An arginine on a helix of the putative nuclease p44 from Actinomycetes anchors the site examined here. The starting antibody Fv meets it with an aspartate from VL and a tyrosine from VH, and extends over the neighboring loops, a short strand and another helix.

Target sequence: MAEIRENPIERHLLTQCRAHGFLCLKFISPARGGIPDRIVVTSGTHGTVFVEVKRPGEEPDPRQRATHAKMRRFGAEVYVVNSYTAVEHLMQYLSGASNAAQTKQSA

Starting design: VH: QVQLVQSGAEVKKPGSSVKVSCKASGGIFGVYYIHWVRQAPGQGLEWIGRIDGENGKTNYNQKFKGRATITADKSTSTAYMELSSLRSEDTAVYYCARDDYVTYQGMLYWGQGTLVTVSS VL: QIQLTQSPSSLSASVGDRVTITCSASSSLYLIYWYQQKPGKAPKAWIYYTDSLASGVPSRFSGSGSGTDYTLTISSLQPEDFATYYCQQDFSKPYTFGGGTKVEIK

Structure prediction before any mutation:
Amino acid sequence: MAEIRENPIERHLLTQCRAHGFLCLKFISPARGGIPDRIVVTSGTHGTVFVEVKRPGEEPDPRQRATHAKMRRFGAEVYVVNSYTAVEHLMQYLSGASNAAQTKQSA
Amino acid sequence: QVQLVQSGAEVKKPGSSVKVSCKASGGIFGVYYIHWVRQAPGQGLEWIGRIDGENGKTNYNQKFKGRATITADKSTSTAYMELSSLRSEDTAVYYCARDDYVTYQGMLYWGQGTLVTVSS
Amino acid sequence: QIQLTQSPSSLSASVGDRVTITCSASSSLYLIYWYQQKPGKAPKAWIYYTDSLASGVPSRFSGSGSGTDYTLTISSLQPEDFATYYCQQDFSKPYTFGGGTKVEIK
């Protein structure tokens, strides 16, 4: 069922990433559960981020949430989208500057 | 700025119903859950349930299933919680709280609370 | 449902003291949330994902733990920290809160 049928949230993410100049790749981690299923390579200061894509109205389970928290502690940006609205909000956010990247540094 | 503004205090008789509203302003309705949590006088916090602001899907604490009804009106950015068959034990402050599910940081924003008093 | 037991239920402490509050779960969790509540006010988000401070929370606060045992620590208690602190789990529904720990001035 899910393997054959298109998830509209995932397709919207792909379409919106293309529109914003972002590369959306499938991410597979065979050895560890709870890892987000998409990597989004941005053209902005956020760099590469992880995106968990859920079907409409679904949320990450507690194991996924714990894995996301650990990834964030190690400096990863991790986001969840489960609606067209959530995808569009994420695109707007990723097109803005990251707080960390706003700090100028001398080389 | 995110704000959750709740309807005013209510005094109800046992056996009646109450409907509390929670209007969200700031941010975009449809990217978060609205939770309902109550607190009886001098007591701790008790989760009633939640609603997805985008699609209206609900989850309830089984303790309240059959008596609590949570709804939302996306066009007005307002969530509602209705509790029926009221008892004196339902006297509490009822809170709504917003949980932005893009980042899942928990209940970040809370309404001011609505005191519901059930007395004969 | 998962029961959260906070300890102590109340404590008295002086400004400058180190304070530790515990939250024990009846079954293993992956993460916990903490809320601060002052009398007559709504709860405020304080710590999420066990150890991440909510916006505006002073760095003297920290969280830790895993499995069934979690802590909130205040490294040097300040006058504005006197409040009741609640832990909360979202591992399984219904979501539940601890009974609270009231921190009072000695």
């Amino acid at each position: 069922m899910a393997e054959i049928r298109e998830n509209p949230i995932e397709r919207h993410l792909l379409t919106q990433c293309r529109a914003h100049g972002f590369l959306c790749l499938k991410f597979i981690s065979p050895a560890r559960g709870g890892i987000p299923d998409r990597i989004v390579v941005t053209s902005g200061t956020h760099g590469t981020v992880f995106v968990e894509v859920k079907r409409p109205g679904e949320e990450p389970d507690p194991r996924q949430r714990a894995t996301h928290a650990k990834m964030r502690r190690f400096g990863a940006e991790v986001y969840v989208v489960n609606s067209y609205t959530a995808v569009e909000h994420l695109m707007q956010y990723l097109s803005g500057a990251s707080n960390a990247a706003q700090t100028k540094q001398s080389a | 700025q995110v704000q959750l503004v709740q309807s005013g205090a209510e005094v109800k008789k046992p056996g009646s119903s109450v409907k509390v509203s929670c209007k969200a302003s700031g941010g975009i309705f449809g990217v978060y859950y609205i939770h309902w949590v109550r607190q009886a006088p001098g007591q701790g916090l008790e989760w009633i349930g939640r609603i997805d602001g985008e699609n209206g899907k609900t989850n309830y604490n089984q303790k309240f299933k059959g008596r609590a009804t949570i709804t939302a009106d996306k066009s007005t950015s307002t969530a509602y919680m209705e509790l029926s068959s009221l008892r004196s034990e339902d006297t509490a402050v009822y809170y709504c709280a917003r949980d932005d599910y893009v980042t899942y940081q928990g209940m970040l924003y809370w309404g001011q609370g609505t005191l519901v008093t059930v007395s004969s | 449902q998962i029961q959260l037991t906070q300890s102590p239920s109340s404590l008295s402490a002086s400004v400058g003291d180190r304070v530790t509050i515990t939250c024990s779960a009846s079954s293993s969790l992956y993460l916990i949330y903490w809320y601060q509540q002052k009398p007559g006010k709504a709860p405020k988000a304080w710590i999420y994902y066990t150890d991440s401070l909510a916006s505006g929370v002073p760095s003297r606060f920290s969280g830790s733990g895993s499995g069934t045992d979690y802590t909130l620590t205040i490294s040097s208690l300040q006058p504005e920290d006197f409040a009741t602190y609640y832990c909360q789990q979202d591992f399984s529904k219904p979501y539940t809160f601890g009974g609270g720990t009231k921190v009072e001035i000695k």

All structures are models, and every verdict on binding is a prediction drawn from them rather than a measurement. Numbering is sequential along each chain. Binder residues carry VH or VL, and unprefixed residues belong to the target. The template is the best design so far.

At the start, that arginine, R65, forms a salt bridge with VL D90, while E59 pairs with VH R50 and VL K93. CDR-H3 runs along the strand at Y79 and V80, and CDR-H1 faces the helix bearing T85, A86 and H89.

## Design 1: VH V102L

In mutant VH V102L, predicted target binding is diminished. The CDR-H3 valine rests against Y79 and A86 while its backbone hydrogen-bonds to that of V80. With leucine, the complex cannot be modeled reliably, so crowding by the longer side chain in this template is only a possibility.

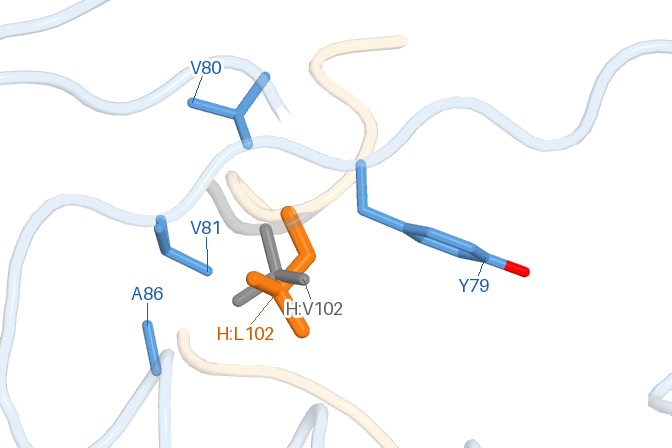
VH V102L is shown with target Y79, V80, V81 and A86, with the old side chain gray, the new one orange and target residues blue. Only one of the repeated predictions is pictured each time, with dashes for its possible hydrogen bonds; the text goes by what most predictions agree on, which may be fewer bonds.

## Design 2: VH I28T, G30S and D52N

Combining VH I28T, G30S and D52N is expected to lower affinity for the target. In the template, VH I28 leans on H89, VH G30 grazes S83 and T85, and VH D52 in CDR-H2 just reaches G57 and N82. The variant has no dependable placement, and the loss cannot be assigned to any one change.

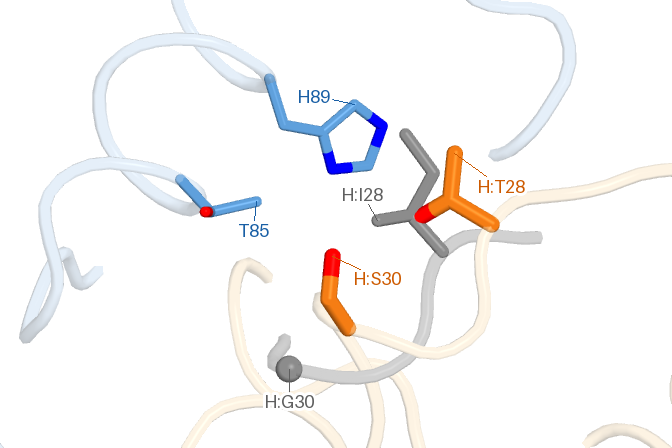
VH I28T and G30S are shown with target T85 and H89.

## Design 3: VH V31Q

After VH V31Q, the modeled interface is plausibly less stable. This CDR-H1 valine covers T85, A86 and H89. The position of the glutamine is uncertain, but a polar amide may be costly to bury against the methyl groups and ring of this patch.

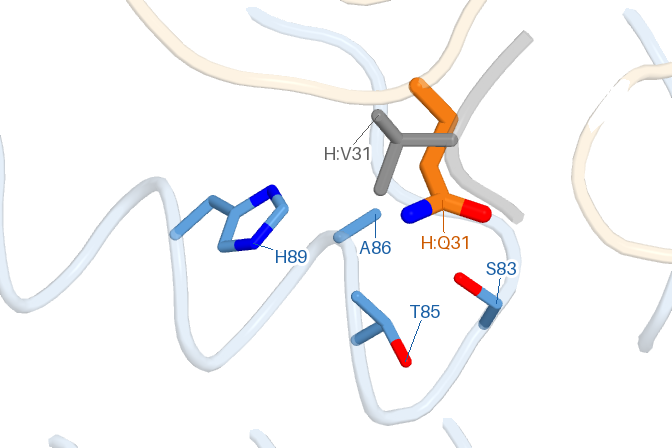
VH V31Q is shown with target S83, T85, A86 and H89.

## Design 4: VH E54Y

The VH E54Y variant is predicted to bind less tightly than the template. The CDR-H2 glutamate lies against S83 and hydrogen-bonds to T85. A bulky, neutral ring probably replaces that carboxylate poorly, although no trustworthy model of the variant is available to confirm this.

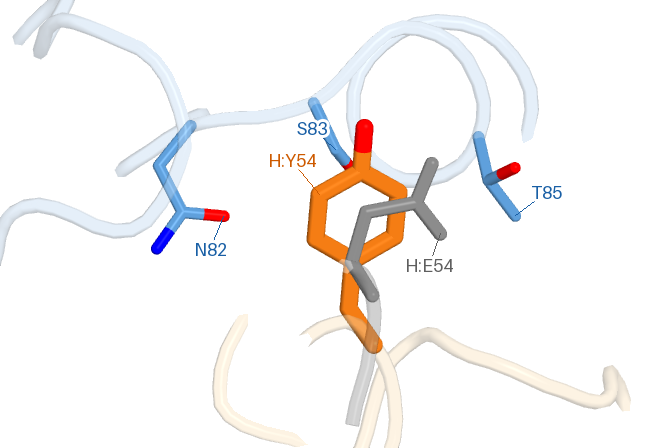
VH E54Y is shown with target N82, S83 and T85.

## Design 5: VH V31L

In mutant VH V31L, predicted binding is enhanced, and this design becomes the template. Leucine meets T85, A86 and H89 as valine does, and its greater nonpolar reach likely fits the helix surface better. CDR-H3 also adjusts. VH T103 gains a backbone hydrogen bond to R72 and leaves Y79, while VH V102 loses contact with A86.

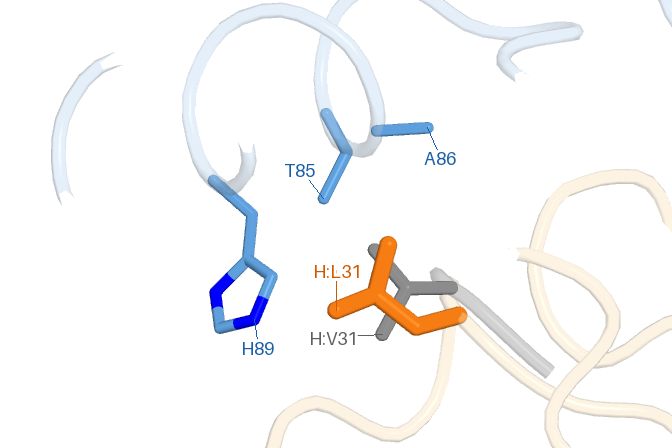
VH V31L is shown with target T85, A86 and H89.

## Design 6: VL Y95R

VL Y95R is expected to lower affinity. The CDR-L3 tyrosine makes only glancing contact with E59. Arginine could in principle pair with that glutamate, but the variant yields no convincing bound arrangement. Since VH R50 and VL K93 serve E59 from the start, further positive charge may be unwelcome.

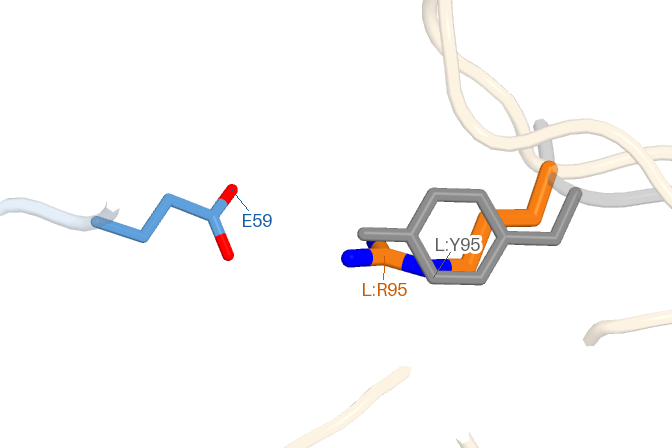
VL Y95R is shown with target E59.

## Design 7: VH Y104F

After VH Y104F, the computed interface is plausibly less stable. This CDR-H3 tyrosine sits among E59, P60, R65 and V80. Phenylalanine lacks only the hydroxyl, yet the docking becomes uncertain. That suggests a polar role for the hydroxyl, though the template shows no hydrogen bond from it to the target.

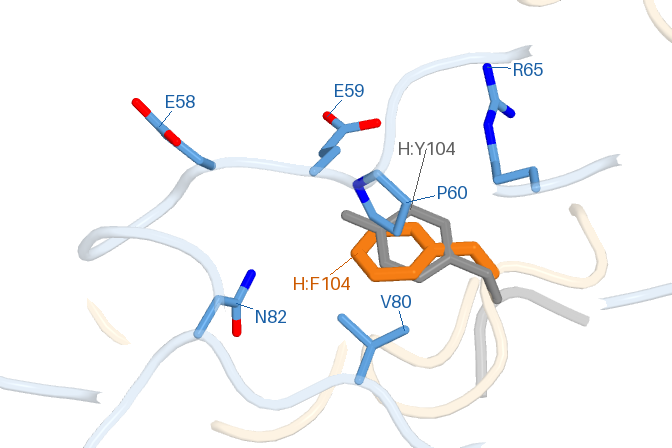
VH Y104F is shown with target E58, E59, P60, R65, V80 and N82.

## Design 8: VL Y95D

The VL Y95D variant is predicted to bind less tightly than the template. An acid replaces the tyrosine bordering E59, and the complex again cannot be placed with confidence. Repulsion is possible, but because both charges fare poorly, the simpler inference is that the neutral ring supports the local antibody structure.

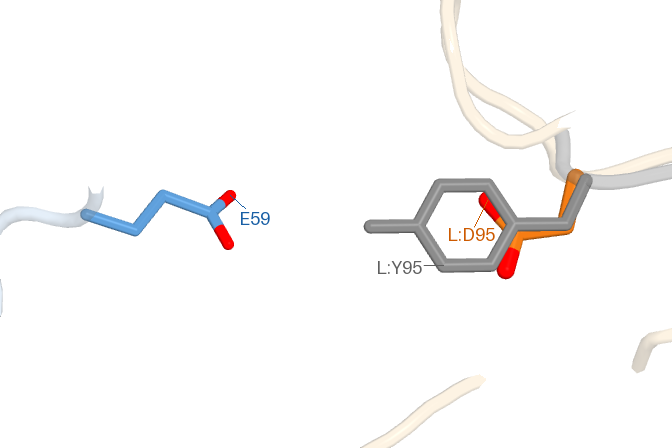
VL Y95D is shown with target E59.

## Design 9: VL L31Y

In mutant VL L31Y, predicted binding is greatly enhanced, and the change is carried forward. The CDR-L1 leucine contacts R65 and A66. Tyrosine keeps both, extends to P62 and hydrogen-bonds to R65. Nearby, VL Y49 settles against R65 and gives up its hydrogen bond to R72. A broad ring with a polar tip seems well suited to a helix presenting proline, alanine and arginine.

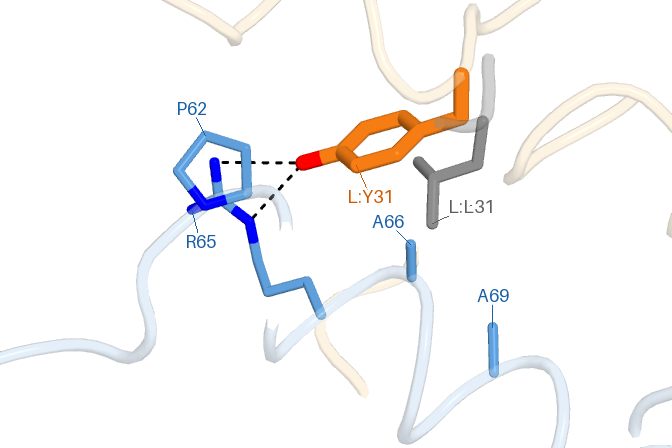
VL L31Y is shown with target P62, R65, A66 and A69.

## Design 10: VH V102L, VH Q105L and VL F91Y

Together, VH V102L, VH Q105L and VL F91Y are expected to raise affinity, and all three enter the template. VH L102 keeps the valine's contact with Y79 and makes the backbone hydrogen bond to V80, which the outgoing template lacks. VH L105 brushes R72 and S106, where glutamine has no lasting contact. VL Y91 stays against P62, and VL Y30 gains contact with A66.

No single change can be credited. VH V102L alone is unfavorable in design 1, so either its effect depends on its surroundings or its companions outweigh it.

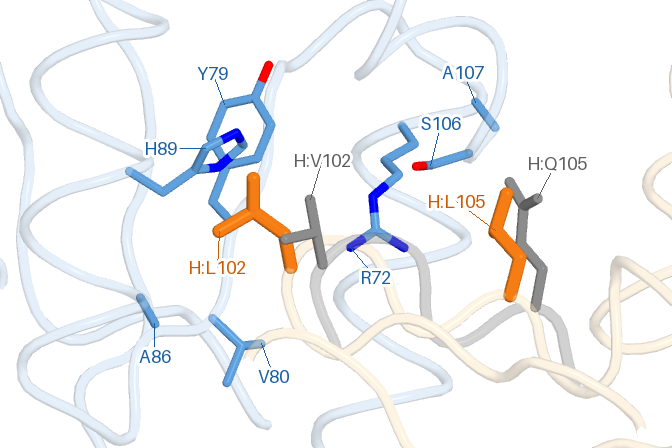
VH V102L and Q105L are shown with target R72, Y79, V80, A86, H89, S106 and A107.

## Design 11: VL Y31M

After VL Y31M, the modeled interface is plausibly less stable. Methionine retains R65 and A66 but misses P62. VL Y49 also parts from R65, although VL D90 gains a backbone hydrogen bond to it. Methionine thus resembles the earlier leucine, supporting the inference that the ring's coverage of P62 matters.

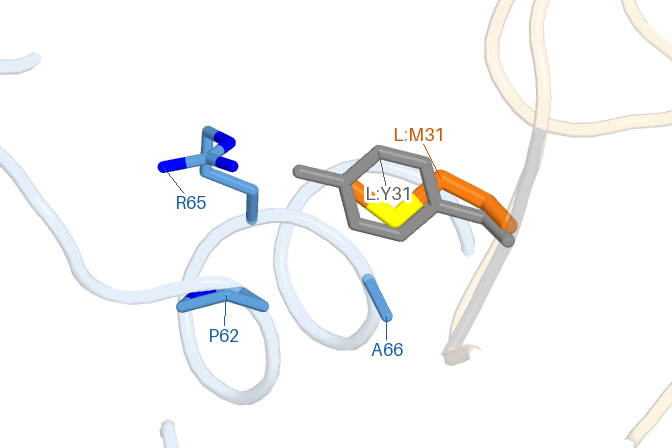
VL Y31M is shown with target P62, R65 and A66.

## Design 12: VH L31F

The VH L31F variant is predicted to bind far less tightly than the template. Phenylalanine still meets T85, A86 and H89, but the antibody shifts, separating VH E54 from S83 and VH L102 from Y79. The rigid ring appears too large to fit without displacing its neighbors.

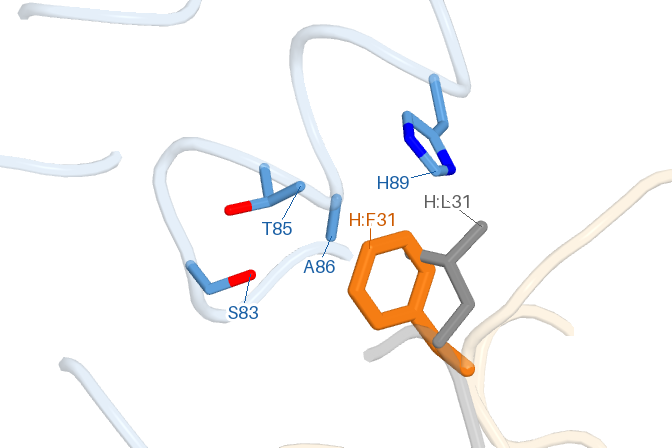
VH L31F is shown with target S83, T85, A86 and H89.

## Design 13: VH I28T

In mutant VH I28T, predicted binding is roughly preserved, and the template stays as it is. Isoleucine rests on H89, whereas threonine only skims T85 and H89, and the antibody changes position. The isoleucine contact thus seems dispensable. This hints that the other changes cause the loss in design 2, though the templates differ.

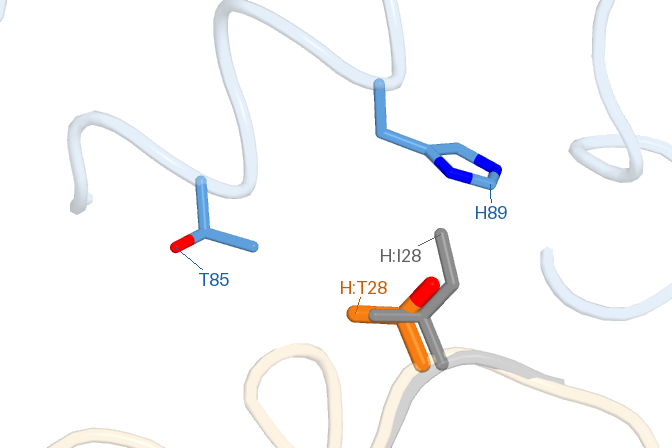
VH I28T is shown with target T85 and H89.

## Design 14: VH L108I

VH L108I is expected to leave affinity essentially intact and is not retained. Neither side chain at this CDR-H3 position engages the target consistently, so exchanging the isomers presumably alters little at the interface.

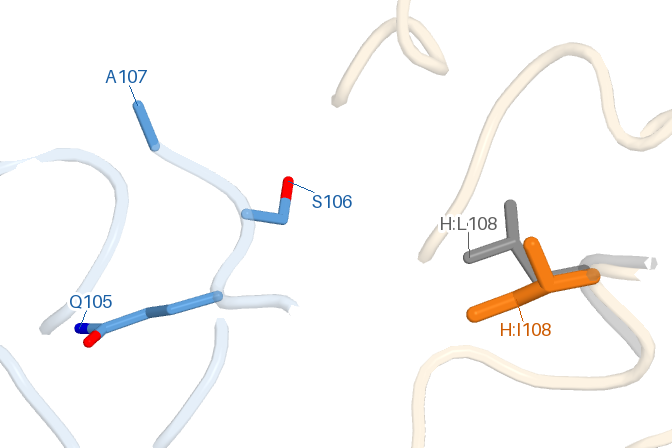
VH L108I is shown with target Q105, S106 and A107.

## Design 15: VH Y101T

After VH Y101T, the computed interface is plausibly more stable, and this design becomes the template. The CDR-H3 tyrosine lies against N82, while threonine has only a faint contact with V80. VH Y104, however, now hydrogen-bonds to N82. Removing the bulky ring may give that hydroxyl access to the asparagine, which would make the benefit indirect.

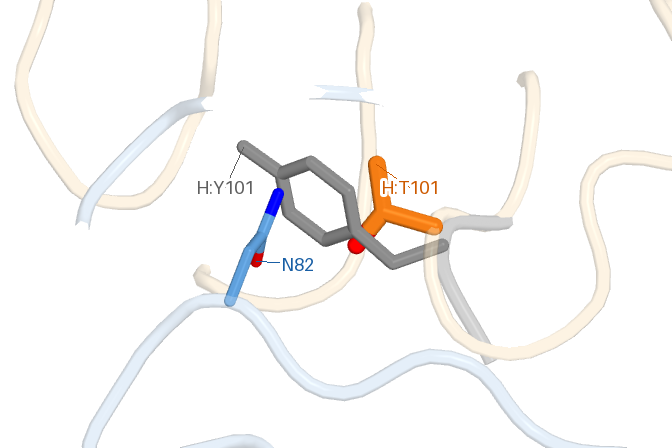
VH Y101T is shown with target N82.

## Design 16: VH I28N

The VH I28N variant is predicted to bind about as tightly as the template, which keeps its isoleucine. Asparagine gives up H89 and scarcely reaches T85. As with threonine, a polar residue is tolerated, suggesting that this position contributes little.

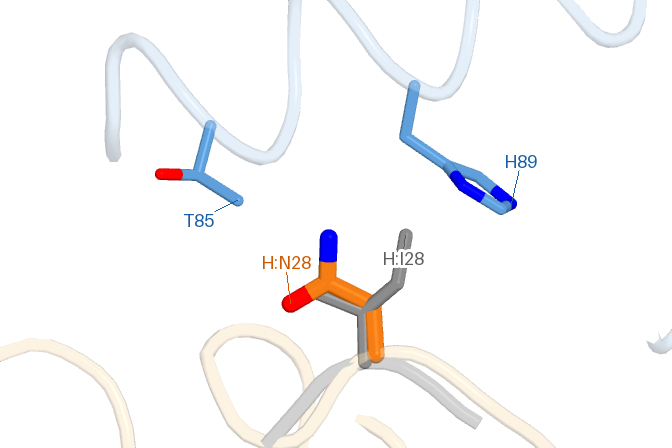
VH I28N is shown with target T85 and H89.

## Design 17: VL Y30G

In mutant VL Y30G, predicted binding is about preserved, and the change is not adopted. The CDR-L1 tyrosine spans P62, R63 and A66, whereas glycine makes no persistent contact. The contacts do not explain why losing the ring costs so little.

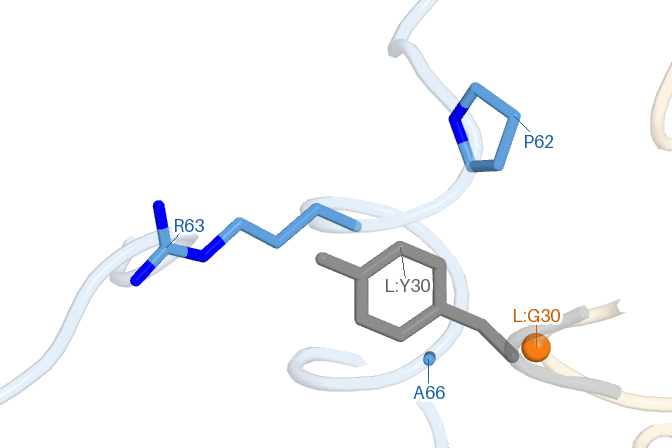
VL Y30G is shown with target P62, R63 and A66.

## The best design

Design 15 is the best overall and is predicted to bind far better than the start. It carries VH V31L, Y101T, V102L and Q105L with VL L31Y and F91Y, and its interface is modeled with confidence.

Final sequence: VH: QVQLVQSGAEVKKPGSSVKVSCKASGGIFGLYYIHWVRQAPGQGLEWIGRIDGENGKTNYNQKFKGRATITADKSTSTAYMELSSLRSEDTAVYYCARDDTLTYLGMLYWGQGTLVTVSS VL: QIQLTQSPSSLSASVGDRVTITCSASSSLYYIYWYQQKPGKAPKAWIYYTDSLASGVPSRFSGSGSGTDYTLTISSLQPEDFATYYCQQDYSKPYTFGGGTKVEIK

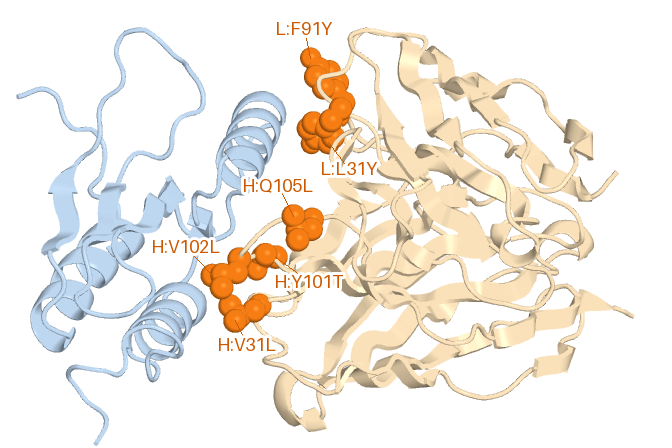
The whole final complex is shown with the target pale blue, the binder pale orange and the side chains that differ from the start as orange spheres.

## What the target wants from a binder

The predictions favor tyrosines around R65. VL Y31 covers P62, R65 and A66 and outperforms leucine and methionine. VH Y104 lies between R65, the E59–P60 loop and V80, and is preferred to phenylalanine. Complementary charges complete this region in the final model, with VL D90 at R65, VL D51 at R73, and VH R50 and VL K93 at E59, although no design tests those pairs directly.

Against T85, A86 and H89, the predictions favor a medium-sized aliphatic side chain at VH 31, with leucine the best of those tried. VH E54 supplies a hydrogen bond to T85. Along the strand, the favored arrangement pairs the VH L102 backbone with V80 and places a small threonine at VH 101, apparently leaving N82 open to VH Y104.

The models disfavor glutamine and phenylalanine at VH 31, tyrosine at VH 54, and either charge at VL 95. VH 28, VH 108 and VL 30 tolerate the changes tried, so even a visible contact, such as that of VL Y30, need not contribute much to predicted affinity.